# Fitting a minibinder to S-formylglutathione hydrolase

The surface that this binder covers on S-formylglutathione hydrolase has three parts: a largely hydrophobic helical face, a β-strand with backbone available for pairing, and a patch of loops and short helices rich in aromatic side chains. An 88-residue minibinder spans them with a long helix, a strand and an N-terminal loop. All structures and binding outcomes described here come from computation, and none has been measured.

Target sequence: MQHKNYGKIITKYPTKQSITGHSMGGHGALILALKNPGLFKSVSAFAPICNPIVCPWGIKAFTGYLGPKETGNWEDWDATELVKKYNGPPLELFIDQGTSDQFLSQLNPDNLVEVCKTSGVRVIYKQRDGYNHSYFFIASFIGEHIEYHAKYLK

Starting binder sequence: MFLPPLNDDGLTPEEFEEVEDELAAYIRRLFRRAMRRAYDEDEDADEEERRARRRNKLRVTTFKPDGSILTILRVEPSEPLLRLLRRQ

Predicted complex (target, then binder):
């Protein structure tokens, strides 16, 4: 067993990990994967804030957290901008978006999907008719994301 | 501190916490089932790969809408689970 060396932990099997999140947490999941190439086997996001530097929520958040745009390196914390300069190992993003999401004009998922077409980052883009920006959306489709991650973690 | 999340569910803070706790528990159950299925369905895996899988540490980090952690899913093999995965 793993304790053959009398209390020493010998880890022969590295941790395989994946990441997912919703809304701001979806933004966080995407930027963590994009800023840390190779760290995650798979990444997915529900209704992520994809291009915060171009929307009112993101401008307000980044002004507060990072300071003025001119000195705050905002592009380093924006998934769409990170995809444009991605040069790591092959990476795929699983993006899920409700089409009736009341915040859709601030999320800008199409901006992220578009830049993936000309980058080394592949995208699975699922649009769910009739769903909005709620935990109900997450609960309805989290099973697909977990199955997706399980295939990468096996 | 994060800005207020983008939502309008109309839930109280206590109701959000209950929903989040239930969702985290649901995701943990789904993850255990999905990993078992993924191992069972991989007919291309050879014996050495199957043996290594019984000892892998797995992690899925899940974030809430406000950017904080909802749950960290971990699977570490146990002897009963290892026995099942060996198809004994």
């Amino acid at each position: 067993m793993q304790h053959k060396n009398y209390g020493k932990i010998i880890t022969k099997y590295p941790t395989k990990q994946s990441i997912t999140g919703h809304s701001m947490g979806g933004h966080g999941a995407l930027i963590l994967a994009l800023k840390n190439p190779g760290l995650f086997k798979s990444v997915s996001a529900f209704a992520p804030i994809c291009n915060p530097i171009v929307c009112p929520w993101g401008i307000k958040a980044f002004t507060g957290y990072l300071g003025p745009k001119e000195t705050g390196n905002w592009e380093d914390w924006d998934a769409t901008e990170l995809v444009k300069k991605y040069n790591g190992p092959p990476l795929e993003l699983f993006i899920d978006q409700g089409t009736s999401d009341q915040f859709l004009s601030q999320l800008n998922p199409d901006n992220l999907v578009e830049v993936c077409k000309t980058s080394g980052v592949r995208v699975i883009y699922k649009q769910r008719d009739g769903y909005n920006h709620s935990y109900f959306f997450i609960a309805s489709f989290i099973g697909e994301h977990i199955e997706y991650h399980a295939k990468y973690l096996k | 501190m994060f800005l207020p999340p983008l939502n309008d569910d109309g839930l109280t803070p206590e109701e959000f916490e209950e929903v989040e706790d239930e969702l985290a528990a649901y995701i943990r159950r789904l993850f255990r089932r999905a990993m078992r299925r993924a191992y069972d369905e991989d007919e291309d895996a050879d014996e050495e790969e199957r043996r290594a899988r019984r000892r892998n540490k797995l992690r899925v980090t899940t974030f809430k809408p406000d950017g904080s952690i909802l749950t960290i899913l971990r699977v570490e093999p146990s002897e009963p689970l290892l026995r099942l995965l060996r198809r004994q």

Each mutant carries one change to the binder and is compared with the current lead, the best design up to that point. The starting sequence is the first lead.

## The long helix and neighboring positions

The first mutation is D42W, in the loop after the binder's first helix, where the aspartate only grazes target K154. By the model's reckoning, this mutant is a weaker binder than the current lead. The tryptophan finds no lasting partner, and binder A38 loses target A150, although binder L3 picks up target M24. A negative charge near the lysine may be more useful than a large ring with nothing to rest against.

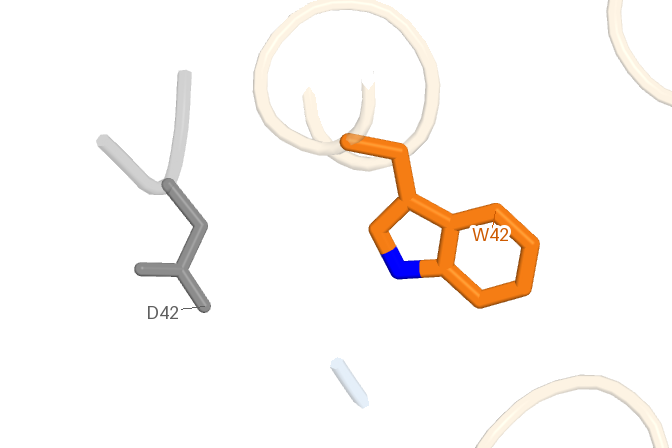
D42W, with the old binder laid onto the new pose, the old side chain gray and the new one orange; target residues, blue in these close-ups, are too distant to appear. In every panel, a dashed line is a polar contact in that particular model; the text follows the consensus of the predictions, so the two can differ.

R59H lies in the binder's first strand. The arginine rests against target T15 and Q17, while its backbone hydrogen-bonds to target K16 and S18. In predicted binding, the mutant and the current lead tie. The histidine hydrogen-bonds to target Q17 and packs against Q17 and I19, and its backbone now pairs with target S18 and T20. The strand has slid along its partner, which suggests that backbone pairing here can settle in more than one register. The lead is unchanged.

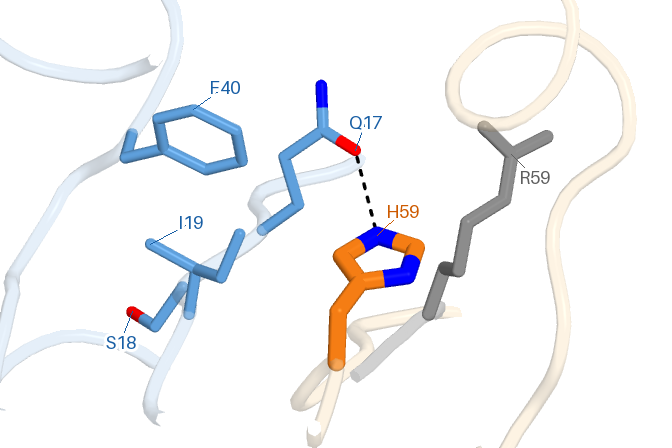
R59H beside target Q17, S18, I19 and F40, with the old binder laid onto the new pose.

L30V shortens a side chain in the first helix that lightly brushes target I142, G143 and I146. Scored against the current lead, its predicted binding is judged worse. The valine just reaches target I146, the pose shifts, and binder L23, Y26 and I27 lose their respective contacts with target A139, I142 and I146. Valine is both shorter than leucine and less suited to a helix, and either property could unsettle this row of hydrophobic contacts.

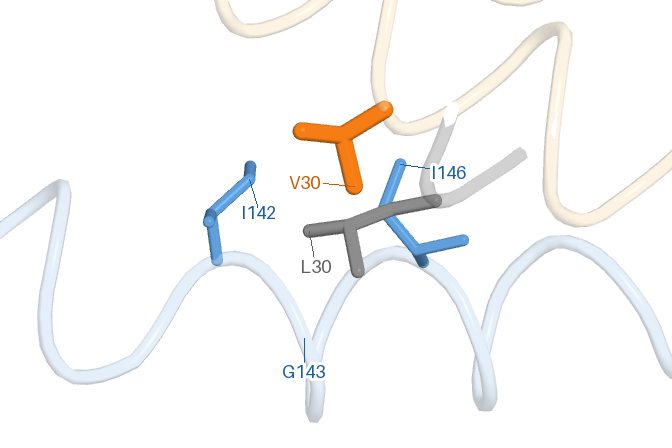
L30V facing target I142, G143 and I146.

Farther along the same helix, A38F replaces an alanine that sits against target A150 and K154. The model expects this mutant to bind more weakly than the current lead. No reliable pose emerges, so the contacts of the phenylalanine cannot be described. A plausible explanation is that the helices approach closely here, leaving room for a methyl group but not for a ring.

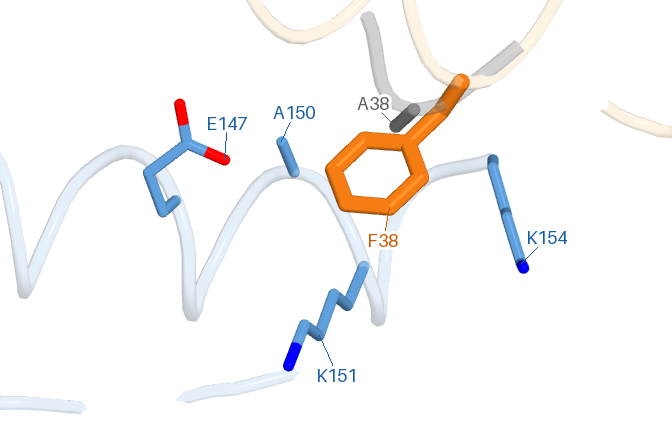
A38F near target E147, A150, K151 and K154.

R37M changes the adjacent residue, an arginine that forms a salt bridge with target E147. In the computed binding comparison, the advantage goes to the current lead. Methionine keeps a long, flexible chain but has no charge, and it makes no steady contact with the target. The pose moves, and binder Y26, I27 and A34 lose target I142, I146 and E147, respectively. The salt bridge probably helps hold the hydrophobic face in position.

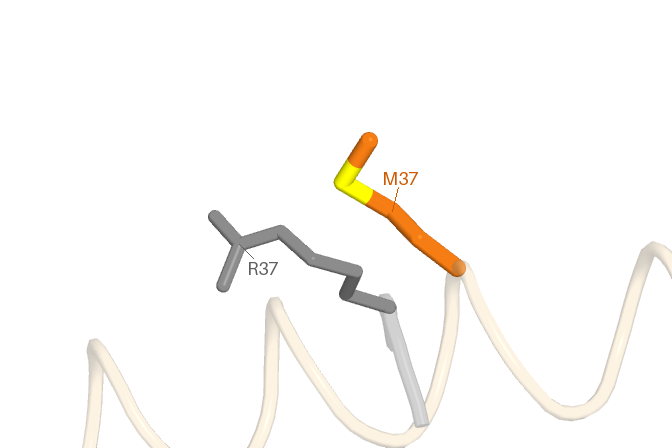
R37M, with the old binder laid onto the new pose and no target residue near enough to draw.

F31I alters the middle of that face, where the phenylalanine packs against target I146 and L153. When the mutant is scored against the current lead, its modelled binding is judged far worse. The model cannot place it on the target with confidence. Isoleucine is also hydrophobic, so the likely difficulty is shape: a shorter, β-branched side chain may be unable to cover the space that the ring spans. The starting sequence remains the lead.

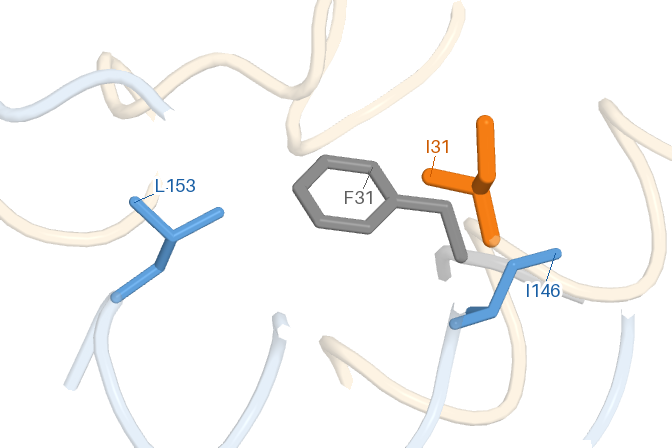
F31I opposite target I146 and L153.

## The strand and its adjoining loop

V60L lengthens a side chain in the first strand, where the valine touches only target S18. By the model's reckoning, this mutant is a stronger binder than the current lead. The leucine keeps that contact and also reaches target I19 and H149, linking the target's strand to its helix. Elsewhere, binder D9 gains a hydrogen bond to the backbone of target Y135, and binder L30 takes over from I27 against target I146. The added carbon probably fills space that valine leaves open. V60L is carried forward as the new lead.

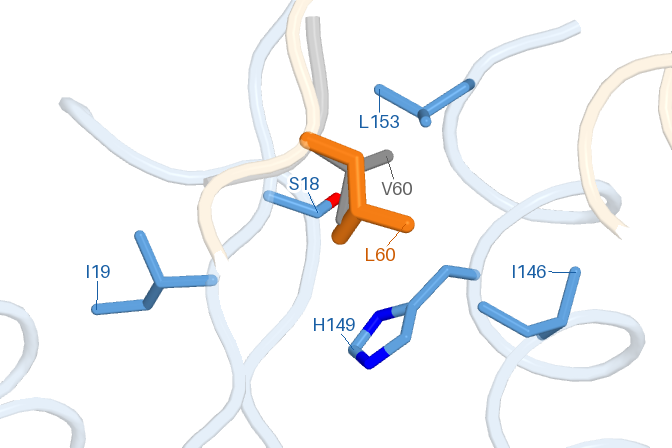
V60L among target S18, I19, I146, H149 and L153.

D66Y is made in the loop after that strand, where the aspartate makes only glancing contact with target M24. In predicted binding, the advantage goes to the mutant, and by a large margin. The tyrosine packs against target M24 and hydrogen-bonds to target Y65. This pair plausibly suits it well, since methionine offers a nonpolar surface for the ring and the target's tyrosine offers a polar partner.

The pose also shifts. Binder I27 regains target I146 and binder D42 settles against target K154, while binder R55 and K57 leave target Y13 and T15. The binder's second strand now pairs with the target in place of the first, so the gain may reflect this rearrangement as well as the tyrosine's own contacts. The design carrying V60L and D66Y becomes the lead.

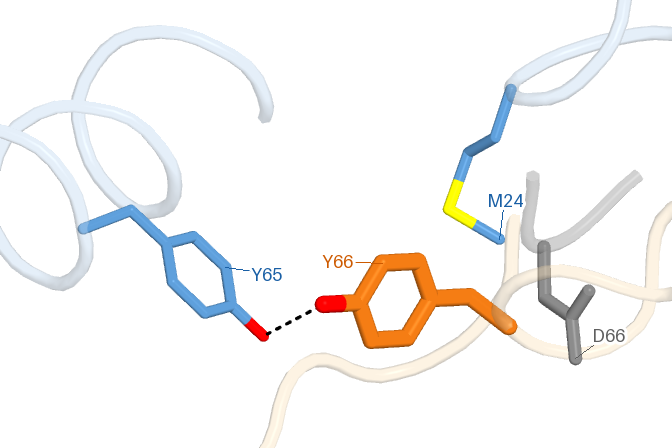
D66Y beside target M24 and Y65.

## Loops and flanking helices

R55Q removes a charge from the binder's second helix, at a position with no steady target contact in the current lead. After scoring, the predicted binding of the two is judged equivalent. The glutamine also stays clear of the target, which probably explains the tolerance. Hydrogen bonds from binder G67 and S68 to target Y135 and G25 drop out without an evident penalty. The lead keeps its arginine.

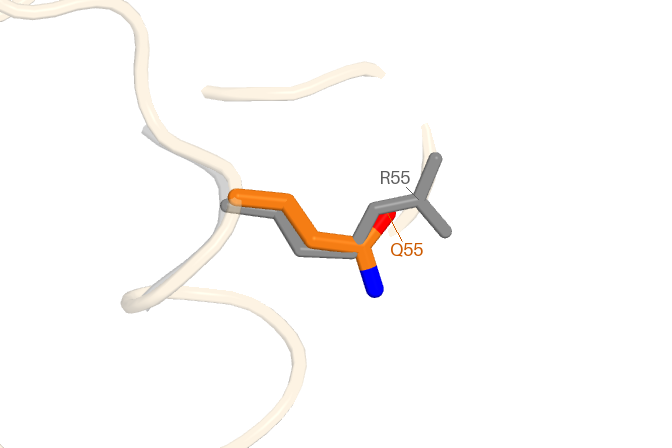
R55Q, with no target residue close enough to be drawn.

L6F enlarges a residue in the N-terminal loop. The leucine nestles among target I49, W57, F103 and H133, and its backbone hydrogen-bonds to H133. The model rates the mutant about as good a binder as the current lead. Phenylalanine preserves all these interactions and extends to target Q106 and L107. The pocket seems to accept either hydrophobic side chain, but the extra contacts bring no clear benefit, and L6 stays.

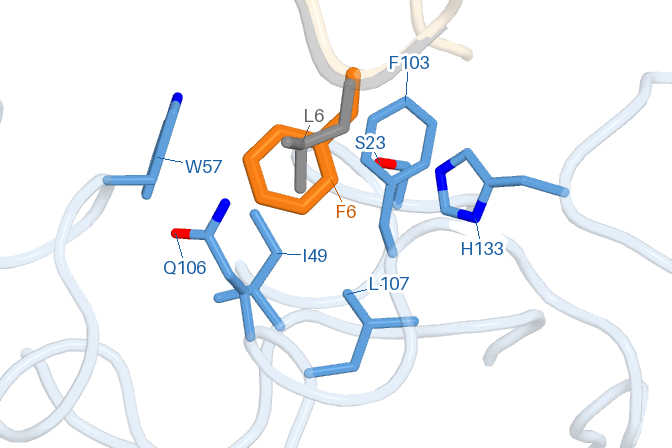
L6F surrounded by target S23, I49, W57, F103, Q106, L107 and H133.

F16M replaces a ring near the start of the first helix that packs against target Y135. The computed binding comparison with the current lead is a tie. Methionine packs against the same tyrosine, suggesting that this contact needs nonpolar surface more than it needs an aromatic ring. The mutation is not retained.

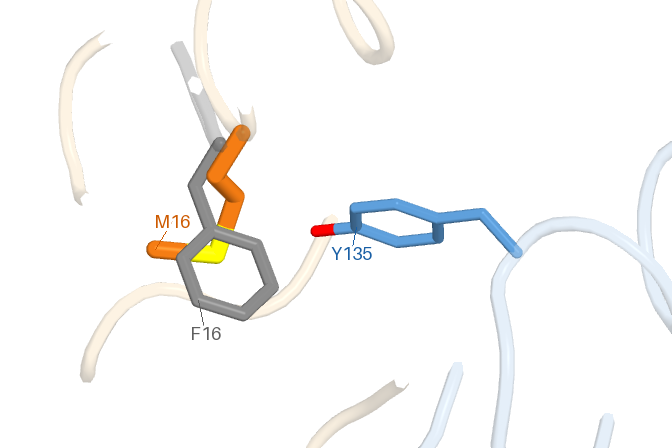
F16M against target Y135.

D44E lengthens an acidic loop residue that has no consistent partner on the target. Scored against the current lead, the mutant is judged equivalent in modelled binding. The glutamate finds no partner either, as might be expected of a conservative change away from the interface. Some distant contacts change, including the loss of those between binder D8 and target Q102, but the lead stands.

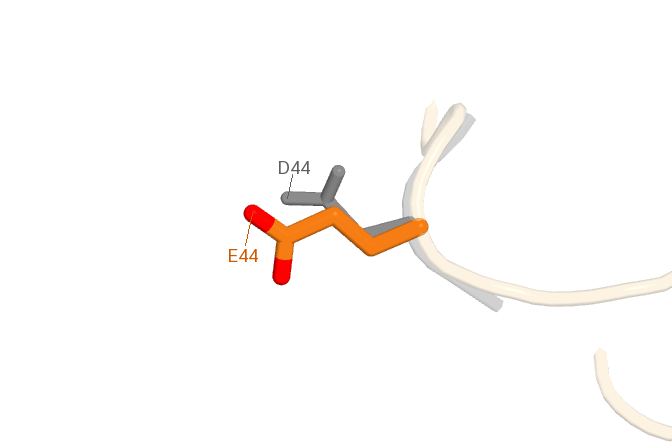
D44E, with no target residue within drawing distance.

L85M lies in the binder's third helix, where the leucine leans on target Y13. By the model's reckoning, this mutant binds about as well as the current lead. The methionine does not keep a steady hold on the target, so the original contact probably contributes little. The leucine is kept.

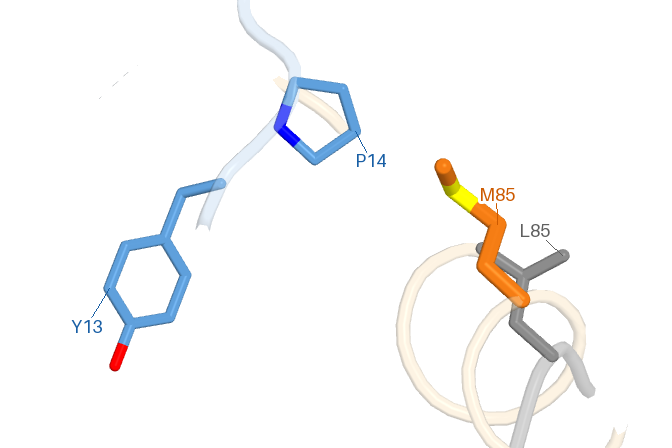
L85M near target Y13 and P14.

L85Q puts a polar side chain in place of that same leucine beside target Y13. Predicted binding again comes out level with the current lead. The glutamine packs against target I10 and Y13 and hydrogen-bonds to the backbone of Y13, while binder E49 also engages Y13. Since neither losing contacts with methionine nor gaining them with glutamine changes the outcome, position 85 appears to be peripheral. The lead is unchanged.

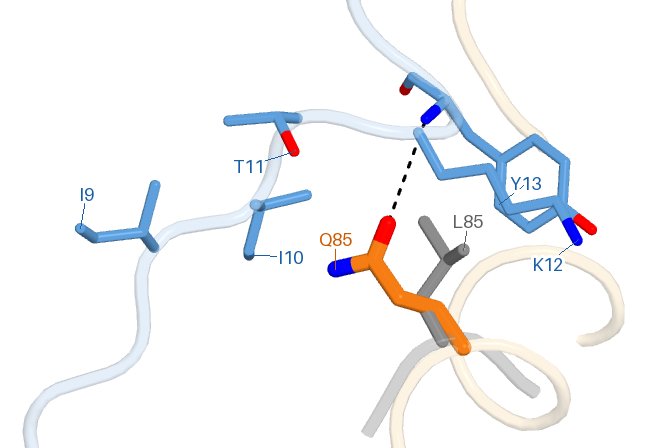
L85Q alongside target I9, I10, T11, K12 and Y13.

E49V removes a charge from the second helix, where the current lead's glutamate has no lasting target contact. Once scored, the mutant's predicted binding is judged equivalent to the lead's. Valine likewise makes no steady contact, which is the likely reason the change matters so little. Binder M35 and R74 lose target K154 and Q17 at no clear cost, and the mutation is not carried forward.

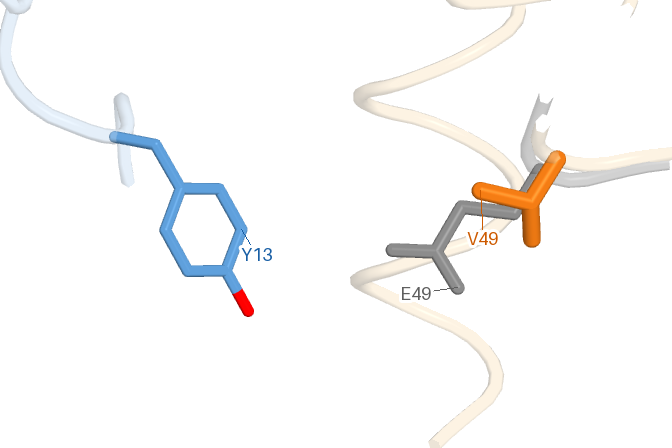
E49V in the vicinity of target Y13.

## The assembled interface

The best design overall carries V60L and D66Y. It is predicted to bind far better than the starting design, and its interface is modelled with confidence.

Final binder sequence: MFLPPLNDDGLTPEEFEEVEDELAAYIRRLFRRAMRRAYDEDEDADEEERRARRRNKLRLTTFKPYGSILTILRVEPSEPLLRLLRRQ

In this model, binder residues 69 to 75 run along target residues 22 to 16, joined by backbone hydrogen bonds. Binder L73 now packs against target H149, and L60 is no longer among the interface contacts. The explanation offered for V60L therefore applies only to the earlier pose.

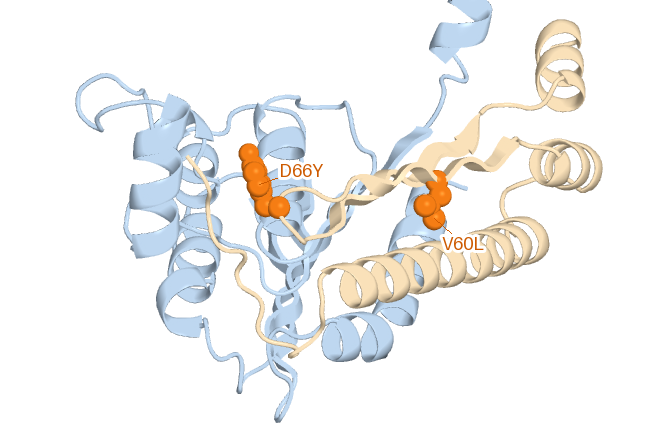
The final complex, with the target pale blue, the binder pale orange and the side chains that differ from the start shown as orange spheres.

Along the target helix, the predictions favor a closely fitted binder face: phenylalanine at 31 against target I146 and L153, leucine at 30 beside target I146, a small residue at 38 against target A150, and arginine at 37 opposite target E147. They argue against shorter β-branched residues at 30 and 31, a bulky ring at 38, and the charge-removing mutations R37M and D42W.

Around the target strand, they favor backbone pairing, leucine over valine at binder position 60 in the earlier pose, and above all tyrosine at 66 to engage target M24 and Y65. Binder position 6 accepts leucine or phenylalanine in the pocket by target W57 and F103, and position 16 accepts phenylalanine or methionine against target Y135. The changes tried at binder positions 44, 49, 55, 59 and 85 make little difference to predicted binding, even when they add contacts.